# Side-chain substitutions in a minibinder for an HTH crp-type domain-containing protein

The target was the HTH crp-type domain-containing protein from Limosilactobacillus gastricus.

Target sequence: MINATLFIIQIMEIILIGQEKALEQLSTGINRLKHADQMLDDLLPLPVGLSDRQRNIVVGMREIVRYLYQQAVFCYSLNAITDQDLAKVLGTTRYRLDQQMSHLEAQGIIKLMQEKPKIHQLTNDAYLKLD

Starting binder sequence: NLSALEFAERQLKILSTQLRITKEIIKILKSSDSEIDEEEIEKLYSLFDELKDTFNEFKELSEKYLV

Folding the sequences together gives this model.
Amino acid sequence: MINATLFIIQIMEIILIGQEKALEQLSTGINRLKHADQMLDDLLPLPVGLSDRQRNIVVGMREIVRYLYQQAVFCYSLNAITDQDLAKVLGTTRYRLDQQMSHLEAQGIIKLMQEKPKIHQLTNDAYLKLD
Amino acid sequence: NLSALEFAERQLKILSTQLRITKEIIKILKSSDSEIDEEEIEKLYSLFDELKDTFNEFKELSEKYLV
């Protein structure tokens, strides 16, 4: 009787340790994403006085950077996202994504990691500025 | 489709509920010394049933995020 209860308590305490660790990691990840959104204003400021077209390019660039940072923080996939799949996720054309990627690459914010299929990642410098 | 942040925030709520329930179960088991009475047994069944509901909630959330 007492041995069975003590065994159940031990199992539940192991589960609790796991729950506490998972809660801490998840809470930290959420806070990192929220902080990164604030830092994005410094890395890719929305232009004032530019055309709607030029503003939309920067908005798209910010969406790419936000998504790549979210992937790095939560590690939901072992494989990096391809440019094709990223365009689908962001609801944009591959043509517009390529333009936005070119701008980000020119600014040193992303780097090409694989050509076929195309995969980009944040540069270490950009990651550290968001983190 | 949920964003990664929305998914994570909902996961946090579910996990927080699970942690509360787990702590309550442990508290009852530790406070019962040598014998658990019928009221405590009914409370434990209720807590385990509530815990089961949180796993079903997580399953439903995961299905929305992946699709």
């Amino acid at each position: 009787m007492i041995n069975a209860t003590l065994f159940i308590i031990q199992i539940m305490e192991i589960i609790l340790i796991g729950q506490e660790k998972a809660l801490e990691q998840l809470s930290t990840g959420i806070n990192r994403l929220k902080h990164a959104d604030q830092m994005l204003d410094d890395l890719l400021p929305l232009p004032v006085g530019l055309s709607d077209r030029q503003r939309n390019i920067v908005v798209g660039m910010r969406e790419i950077v936000r998504y790549l940072y979210q992937q790095a923080v939560f590690c939901y996939s072992l494989n990096a996202i391809t440019d094709q799949d990223l365009a689908k996720v962001l609801g944009t054309t591959r043509y517009r994504l390529d333009q936005q990627m070119s701008h980000l690459e020119a600014q040193g914010i992303i780097k090409l990691m694989q050509e076929k299929p195309k995969i980009h990642q944040l540069t270490n410098d950009a990651y550290l500025k968001l983190d | 489709n949920l964003s990664a942040l929305e998914f994570a925030e909902r996961q946090l709520k579910i996990l927080s509920t699970q942690l509360r329930i787990t702590k309550e179960i442990i508290k009852i088991l530790k406070s019962s010394d040598s014998e658990i009475d019928e009221e405590e047994i009914e409370k434990l069944y209720s807590l385990f049933d509530e815990l089961k509901d949180t796993f079903n909630e997580f399953k439903e959330l995961s299905e929305k995020y992946l699709v």

All structures and binding effects described here were computed, and only experiments could confirm them.

## Aspartate 33 to glycine

The first variant changed the binder's aspartate 33 to glycine. Asp33 lay in a loop and had no stable contact with the target. Computed binding went down, so the starting sequence remained the working design. Gly33 only grazed the target's Thr5, and the contacts did not explain the decline.

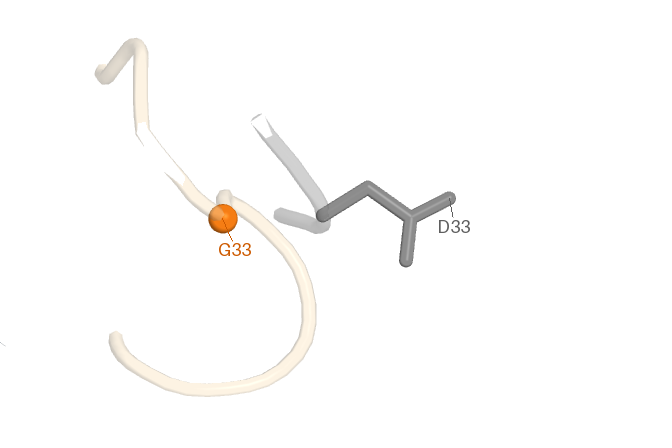
Aspartate 33 to glycine, with the old side chain gray and the new one orange; target residues, blue in these close-ups, are too distant to be drawn here. Throughout, dashed lines are the polar contacts of just the one model drawn; the discussion ignores those that don't recur across predictions.

## Threonine 22 to valine

In the binder's first helix, threonine 22 was changed to valine. Thr22 had rested against the target's Leu16 and Gln19, forming a hydrogen bond with the latter. The predicted effect was negative, and the substitution was dropped. Val22 retained only the Leu16 contact. Valine resembles threonine in shape but lacks its hydroxyl, so the lost hydrogen bond was the likely cost.

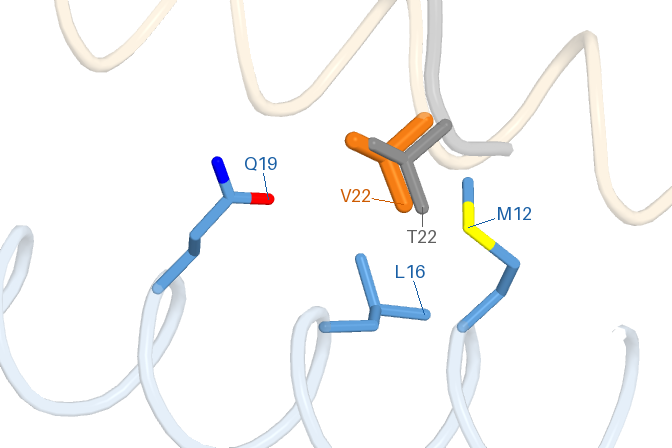
Threonine 22 to valine, with the target's Met12, Leu16 and Gln19.

## Leucine 12 to valine

The binder's Leu12, also in the first helix, lay against the target's Leu23, Leu26, Ser27 and Ile30. Changing leucine 12 to valine left computed binding about the same, and leucine was kept. Val12 no longer reached Ser27 but still met the hydrophobic residues, which suggested that they mattered most at this site.

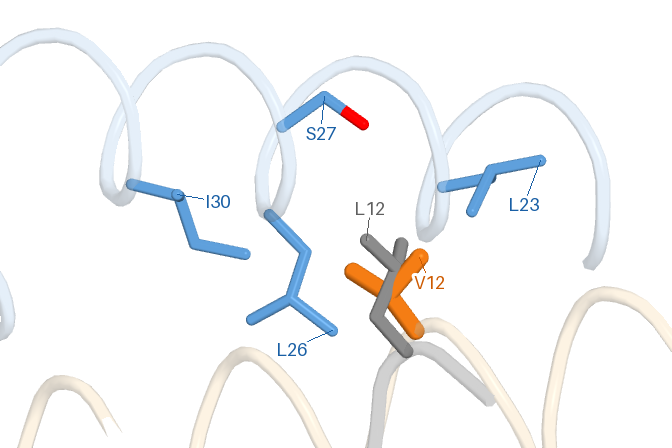
Leucine 12 to valine, with the target's Leu23, Leu26, Ser27 and Ile30.

## Phenylalanine 7 to aspartate and alanine 8 to serine

This variant combined two first-helix substitutions, phenylalanine 7 to aspartate and alanine 8 to serine. Phe7 had no lasting target contact, while Ala8 touched the target's Ile30 and Phe74. The predicted effect was neutral, and neither was adopted. Asp7 stayed off the interface, and Ser8 kept Ile30 but lost Phe74. New contacts elsewhere, including binder Leu15 with target Leu26, may have balanced the losses.

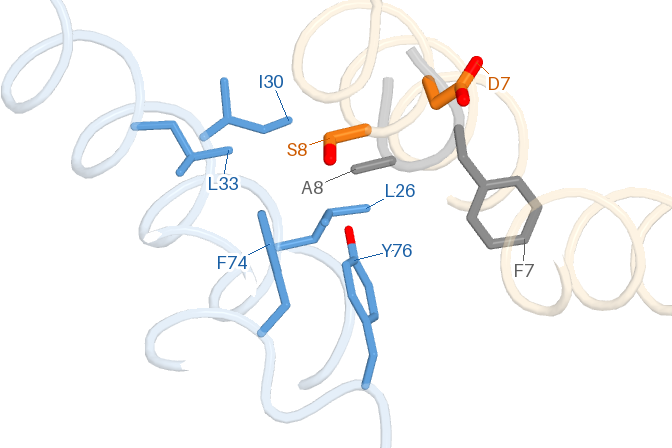
Phenylalanine 7 to aspartate and alanine 8 to serine, with the target's Leu26, Ile30, Leu33, Phe74 and Tyr76.

## Glutamate 9 to arginine

Next, glutamate 9 was changed to arginine. From the binder's first helix, Glu9 had leaned on the target's Ile30 and formed a salt bridge with its Lys34. The substitution was predicted to diminish binding sharply and was discarded. The binder adopted a different pose, in which Arg9 made no persistent target contact. Reversing the charge probably turned attraction to Lys34 into repulsion.

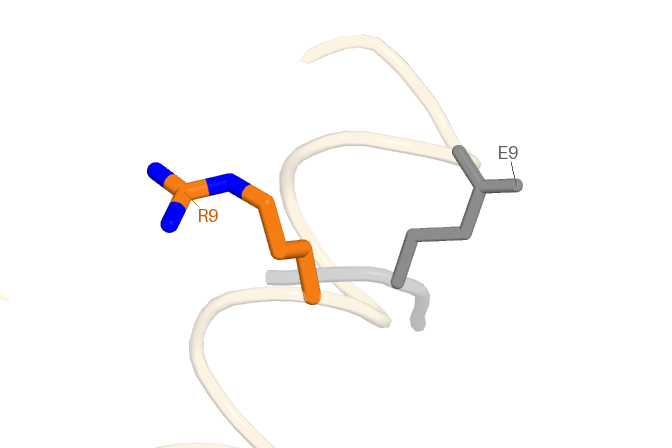
Glutamate 9 to arginine, with the old binder overlaid on the new pose and no target residue near enough to draw.

## Alanine 4 to phenylalanine

Near the start of the first helix, the binder's Ala4 touched only the target's Gln70. Changing alanine 4 to phenylalanine was computed to be favorable, and this variant became the working design. Phe4 kept Gln70 and also reached the target's Leu33 and Phe74. The ring probably covered hydrophobic surface that a methyl group had left exposed.

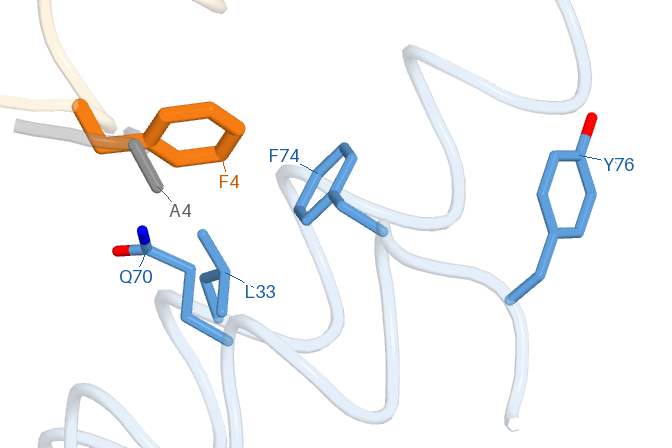
Alanine 4 to phenylalanine, with the target's Leu33, Gln70, Phe74 and Tyr76.

## Leucine 5 to phenylalanine and isoleucine 25 to valine

Substitutions toward opposite ends of the first helix came together: leucine 5 to phenylalanine and isoleucine 25 to valine. Leu5 had contacted the target's Leu33 and Lys34, and Ile25 its Met12. The predicted effect was strongly negative, and the pair was rejected. The binder could not be placed reliably, so its new contacts were unknown. Crowding at position 5 or weaker packing at position 25 could have been responsible, but neither was tested alone.

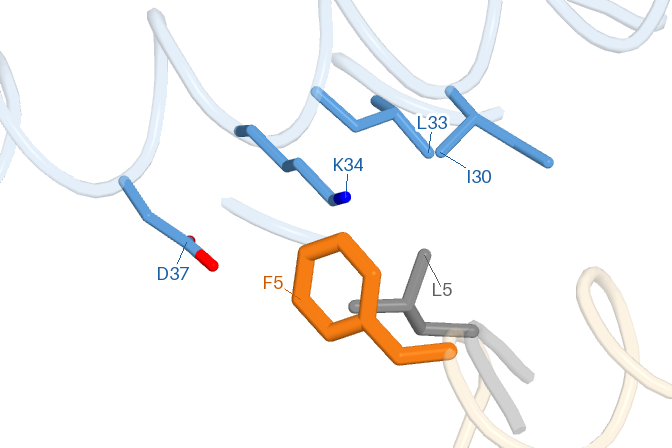
Leucine 5 to phenylalanine, with the target's Ile30, Leu33, Lys34 and Asp37.

## Leucine 19 to arginine

Midway along the binder's first helix, leucine 19 was changed to arginine. Leu19 had sat against the target's Leu16, Gln19 and Glu20. Computed binding went up, and Arg19 joined Phe4 in the working design. The arginine touched the target's Leu16, Glu20 and Leu23. Its long hydrocarbon stem could lie along the leucines while its positive tip complemented Glu20, a plausible advantage on this mixed surface.

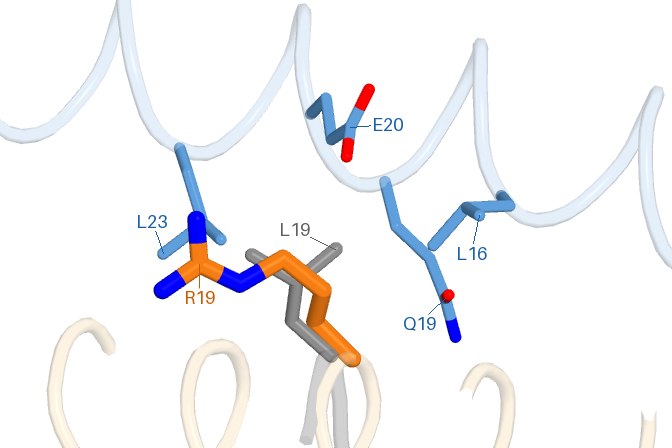
Leucine 19 to arginine, with the target's Leu16, Gln19, Glu20 and Leu23.

## Isoleucine 26 to phenylalanine

Late in the first helix, the binder's Ile26 nestled among the target's Met12, Glu13 and Leu16. Changing isoleucine 26 to phenylalanine was computed to be highly unfavorable, so isoleucine stayed. Phe26 touched the target's Ile9 and Leu16 but lost Met12 and Glu13. The salt bridge from binder Lys30 to target Glu13 also disappeared, as did the contact of binder Arg19 with target Leu16. The ring was probably too bulky, disturbing its neighbors as well as its own site.

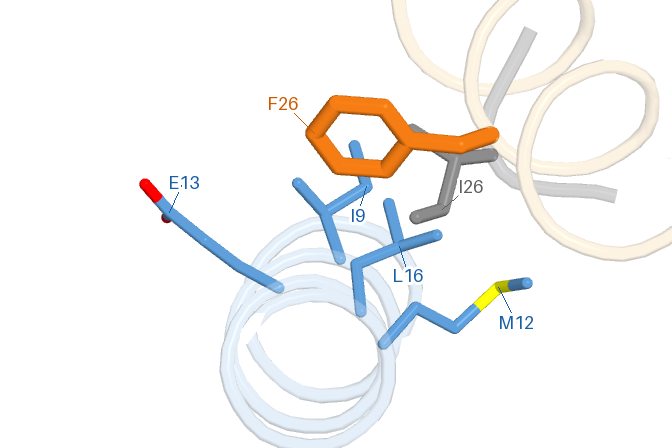
Isoleucine 26 to phenylalanine, with the target's Ile9, Met12, Glu13 and Leu16.

## Alanine 8 to lysine and leucine 15 to isoleucine

This variant paired alanine 8 to lysine with leucine 15 to isoleucine, both in the first helix. In the working design, Ala8 touched the target's Ile30, and Leu15 its Gln19, Ala22 and Leu23. The pair was predicted to boost binding, and both were carried forward. Lys8 stretched across the target's Leu26, Ile30 and Phe74, while Ile15 kept Gln19 and Leu23 but released Ala22. Binder Phe4 also gained a contact with target Tyr76. Packing by the lysine's long stem may have helped, although the two contributions could not be separated.

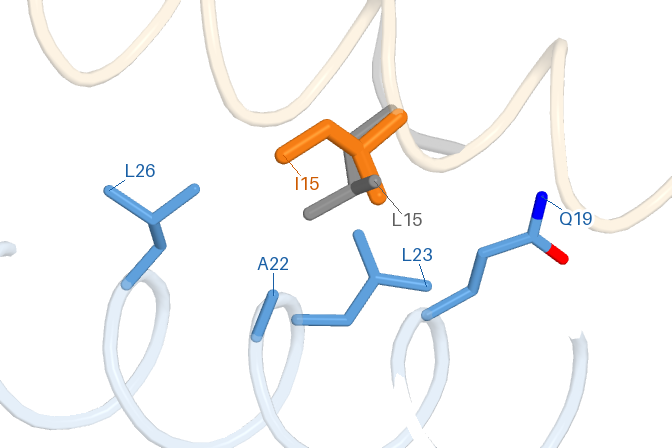
Leucine 15 to isoleucine, with the target's Gln19, Ala22, Leu23 and Leu26.

## Serine 16 to threonine

The binder's Ser16, in the first helix, only brushed the target's Leu23. With serine 16 changed to threonine, computed binding held roughly steady, and serine was retained. Thr16 made the same glancing contact, so the added methyl group apparently found little to do.

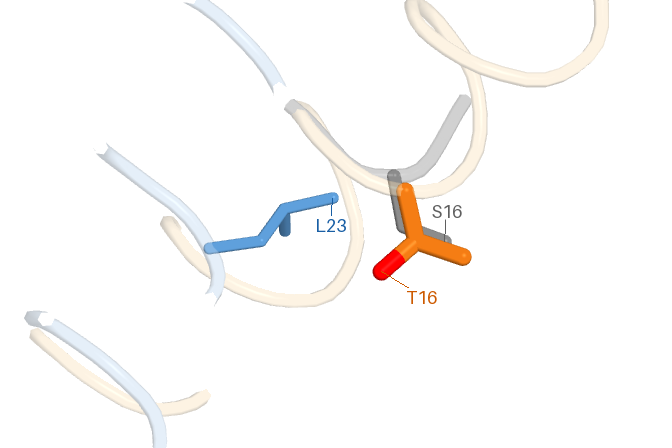
Serine 16 to threonine, with the target's Leu23.

## Lysine 43 to arginine

In the binder's second helix, lysine 43 was changed to arginine. Lys43 had no consistent contact with the target. The predicted effect was negligible, and the working design stood. Arg43 preserved the charge and likewise stayed clear of the interface.

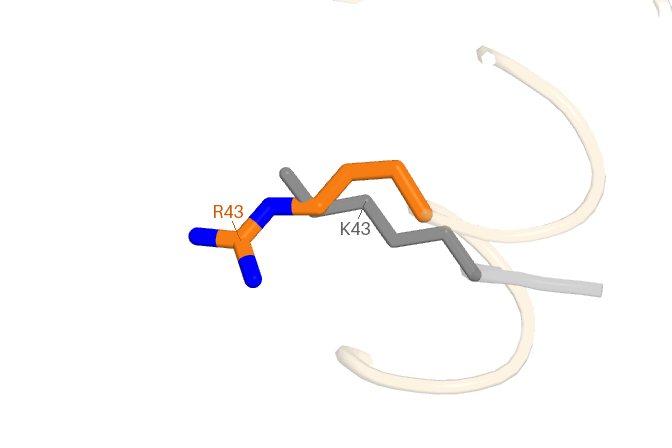
Lysine 43 to arginine, with no target residue close enough to show.

## Threonine 22 to tyrosine

This variant changed threonine 22 to tyrosine. Binder Thr22 now touched the target's Met12 and Leu16 and still formed its hydrogen bond with Gln19. The substitution was computed to be unfavorable and was set aside. Tyr22 spread over the target's Met12, Ile15, Leu16 and Gln19 but made no hydrogen bond to Gln19, although binder Gln18 gained one. Together with the valine result, this suggested that the site preferred a small, well-placed hydroxyl to broader contact.

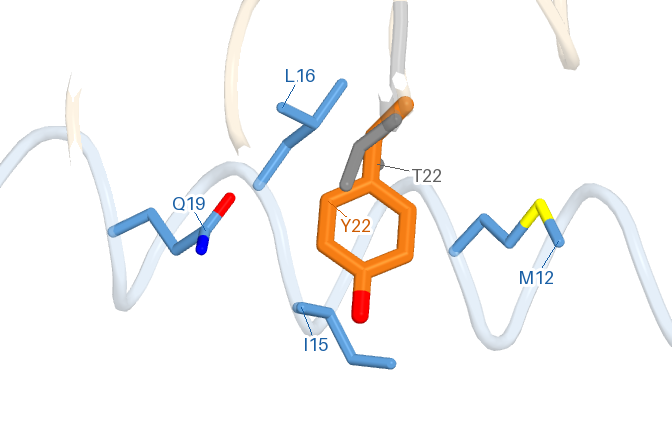
Threonine 22 to tyrosine, with the target's Met12, Ile15, Leu16 and Gln19.

## Lysine 13 to glutamate

The binder's Lys13 belonged to the first helix but did not regularly engage the target. Changing lysine 13 to glutamate was computed to be about neutral and was not kept. Glu13 of the binder found no target partner either, which probably explained why this charge reversal was tolerated when the one at position 9 was not.

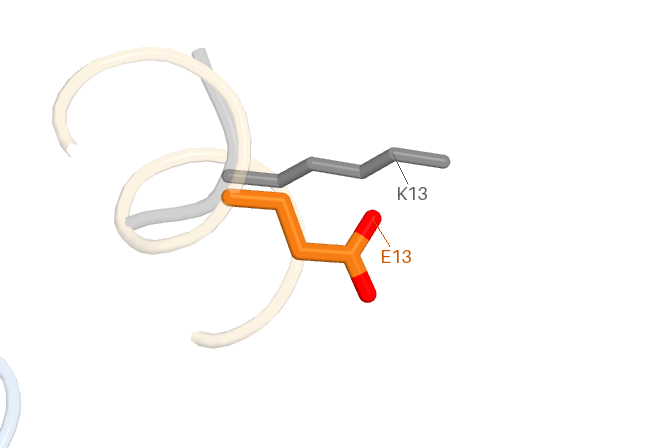
Lysine 13 to glutamate, with no target residue within drawing distance.

## Glutamate 57 to aspartate

Glutamate 57 to aspartate shortened a second-helix side chain that had no stable target contact. Computed binding scarcely moved, and glutamate remained. Asp57 also stayed off the interface. As in the preceding variant, binder Phe4 lost touch with target Tyr76, suggesting that this contact was marginal.

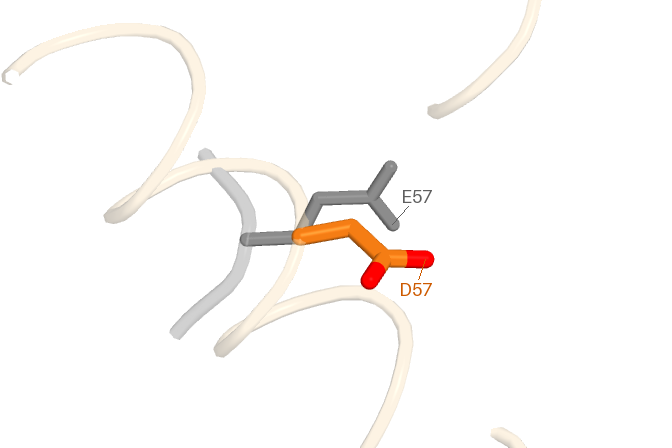
Glutamate 57 to aspartate, with no target residue near enough to appear.

## Leucine 12 to tyrosine and glutamate 24 to alanine

Leucine 12 to tyrosine was combined with glutamate 24 to alanine, both in the first helix. Leu12 had contacted the target's Leu23, Leu26 and Ile30, whereas Glu24 had no steady partner on the target. Computed binding went down steeply, and both were discarded. Tyr12 kept the leucines and touched Ser27 but lost Ile30, while Ala24 remained out of contact. Binder Lys8 also separated from target Leu26, and binder Arg19 from target Glu20. An oversized ring at a site that had tolerated valine was the likelier cause, though it was not isolated.

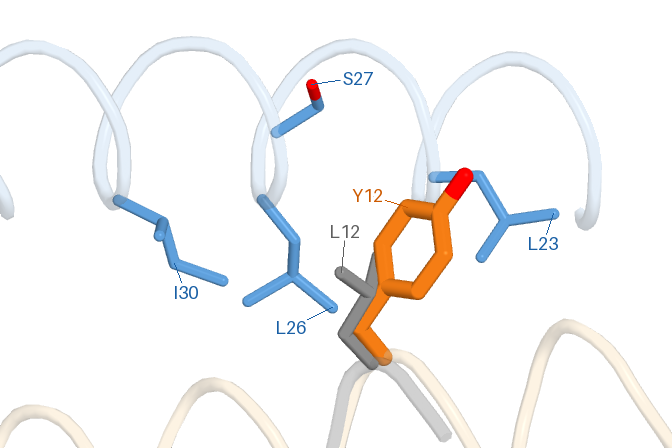
Leucine 12 to tyrosine, with the target's Leu23, Leu26, Ser27 and Ile30.

## Arginine 19 to leucine and lysine 30 to alanine

This variant changed arginine 19 to leucine and lysine 30 to alanine in the first helix. Arg19 had lain along the target's Leu16 and Leu23 and by now formed a salt bridge with Glu20. Lys30 had touched the target's Ile9 and formed a salt bridge with Glu13. The predicted effect was severely negative, and the working design was retained. The pose changed, and neither Leu19 nor Ala30 held on to the target. Earlier designs had kept their pose with Leu19, so losing Lys30, or both salt bridges together, probably contributed.

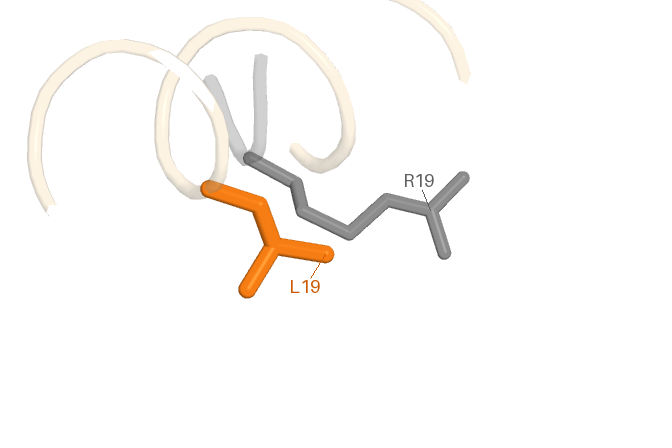
Arginine 19 to leucine, with the old binder overlaid on the new pose and no target residue near enough to draw.

## The final design and the target's preferences

The best design overall carried alanine 4 to phenylalanine, alanine 8 to lysine, leucine 15 to isoleucine and leucine 19 to arginine. Its computed binding was far better than that of the starting design, and its interface was predicted with confidence.

Final binder sequence: NLSFLEFKERQLKIISTQRRITKEIIKILKSSDSEIDEEEIEKLYSLFDELKDTFNEFKELSEKYLV

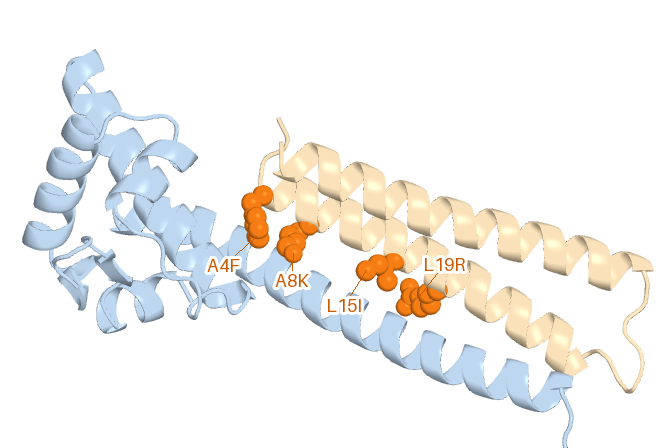
The whole final complex, with the target pale blue, the binder pale orange and the side chains that differ from the start as orange spheres.

The predictions favored a binder whose first helix carried the interface, with nonpolar surface matched to the target's hydrophobic residues. An aromatic ring at binder position 4 suited the target's Leu33, Gln70 and Phe74. Aliphatic side chains suited position 12, beside target Leu23, Leu26 and Ile30, and position 26, beside target Met12 and Leu16. Binder Lys8 and Ile15 were favored as a pair, while Leu5, Ile25 and Leu29 completed the packing.

The predictions also favored specific polar partners: binder Glu9 for target Lys34, binder Thr22 for target Gln19, and long, positive side chains at binder positions 19 and 30 for target Glu20 and Glu13. Binder Lys23 also paired with target Glu20 in the final model.

They argued against a positive charge at binder position 9, valine or tyrosine at 22, phenylalanine at 26, glycine at 33, and removing the charges at 19 and 30 together. Rings at positions 5 and 12 were also suspect, although each was tried only alongside another substitution.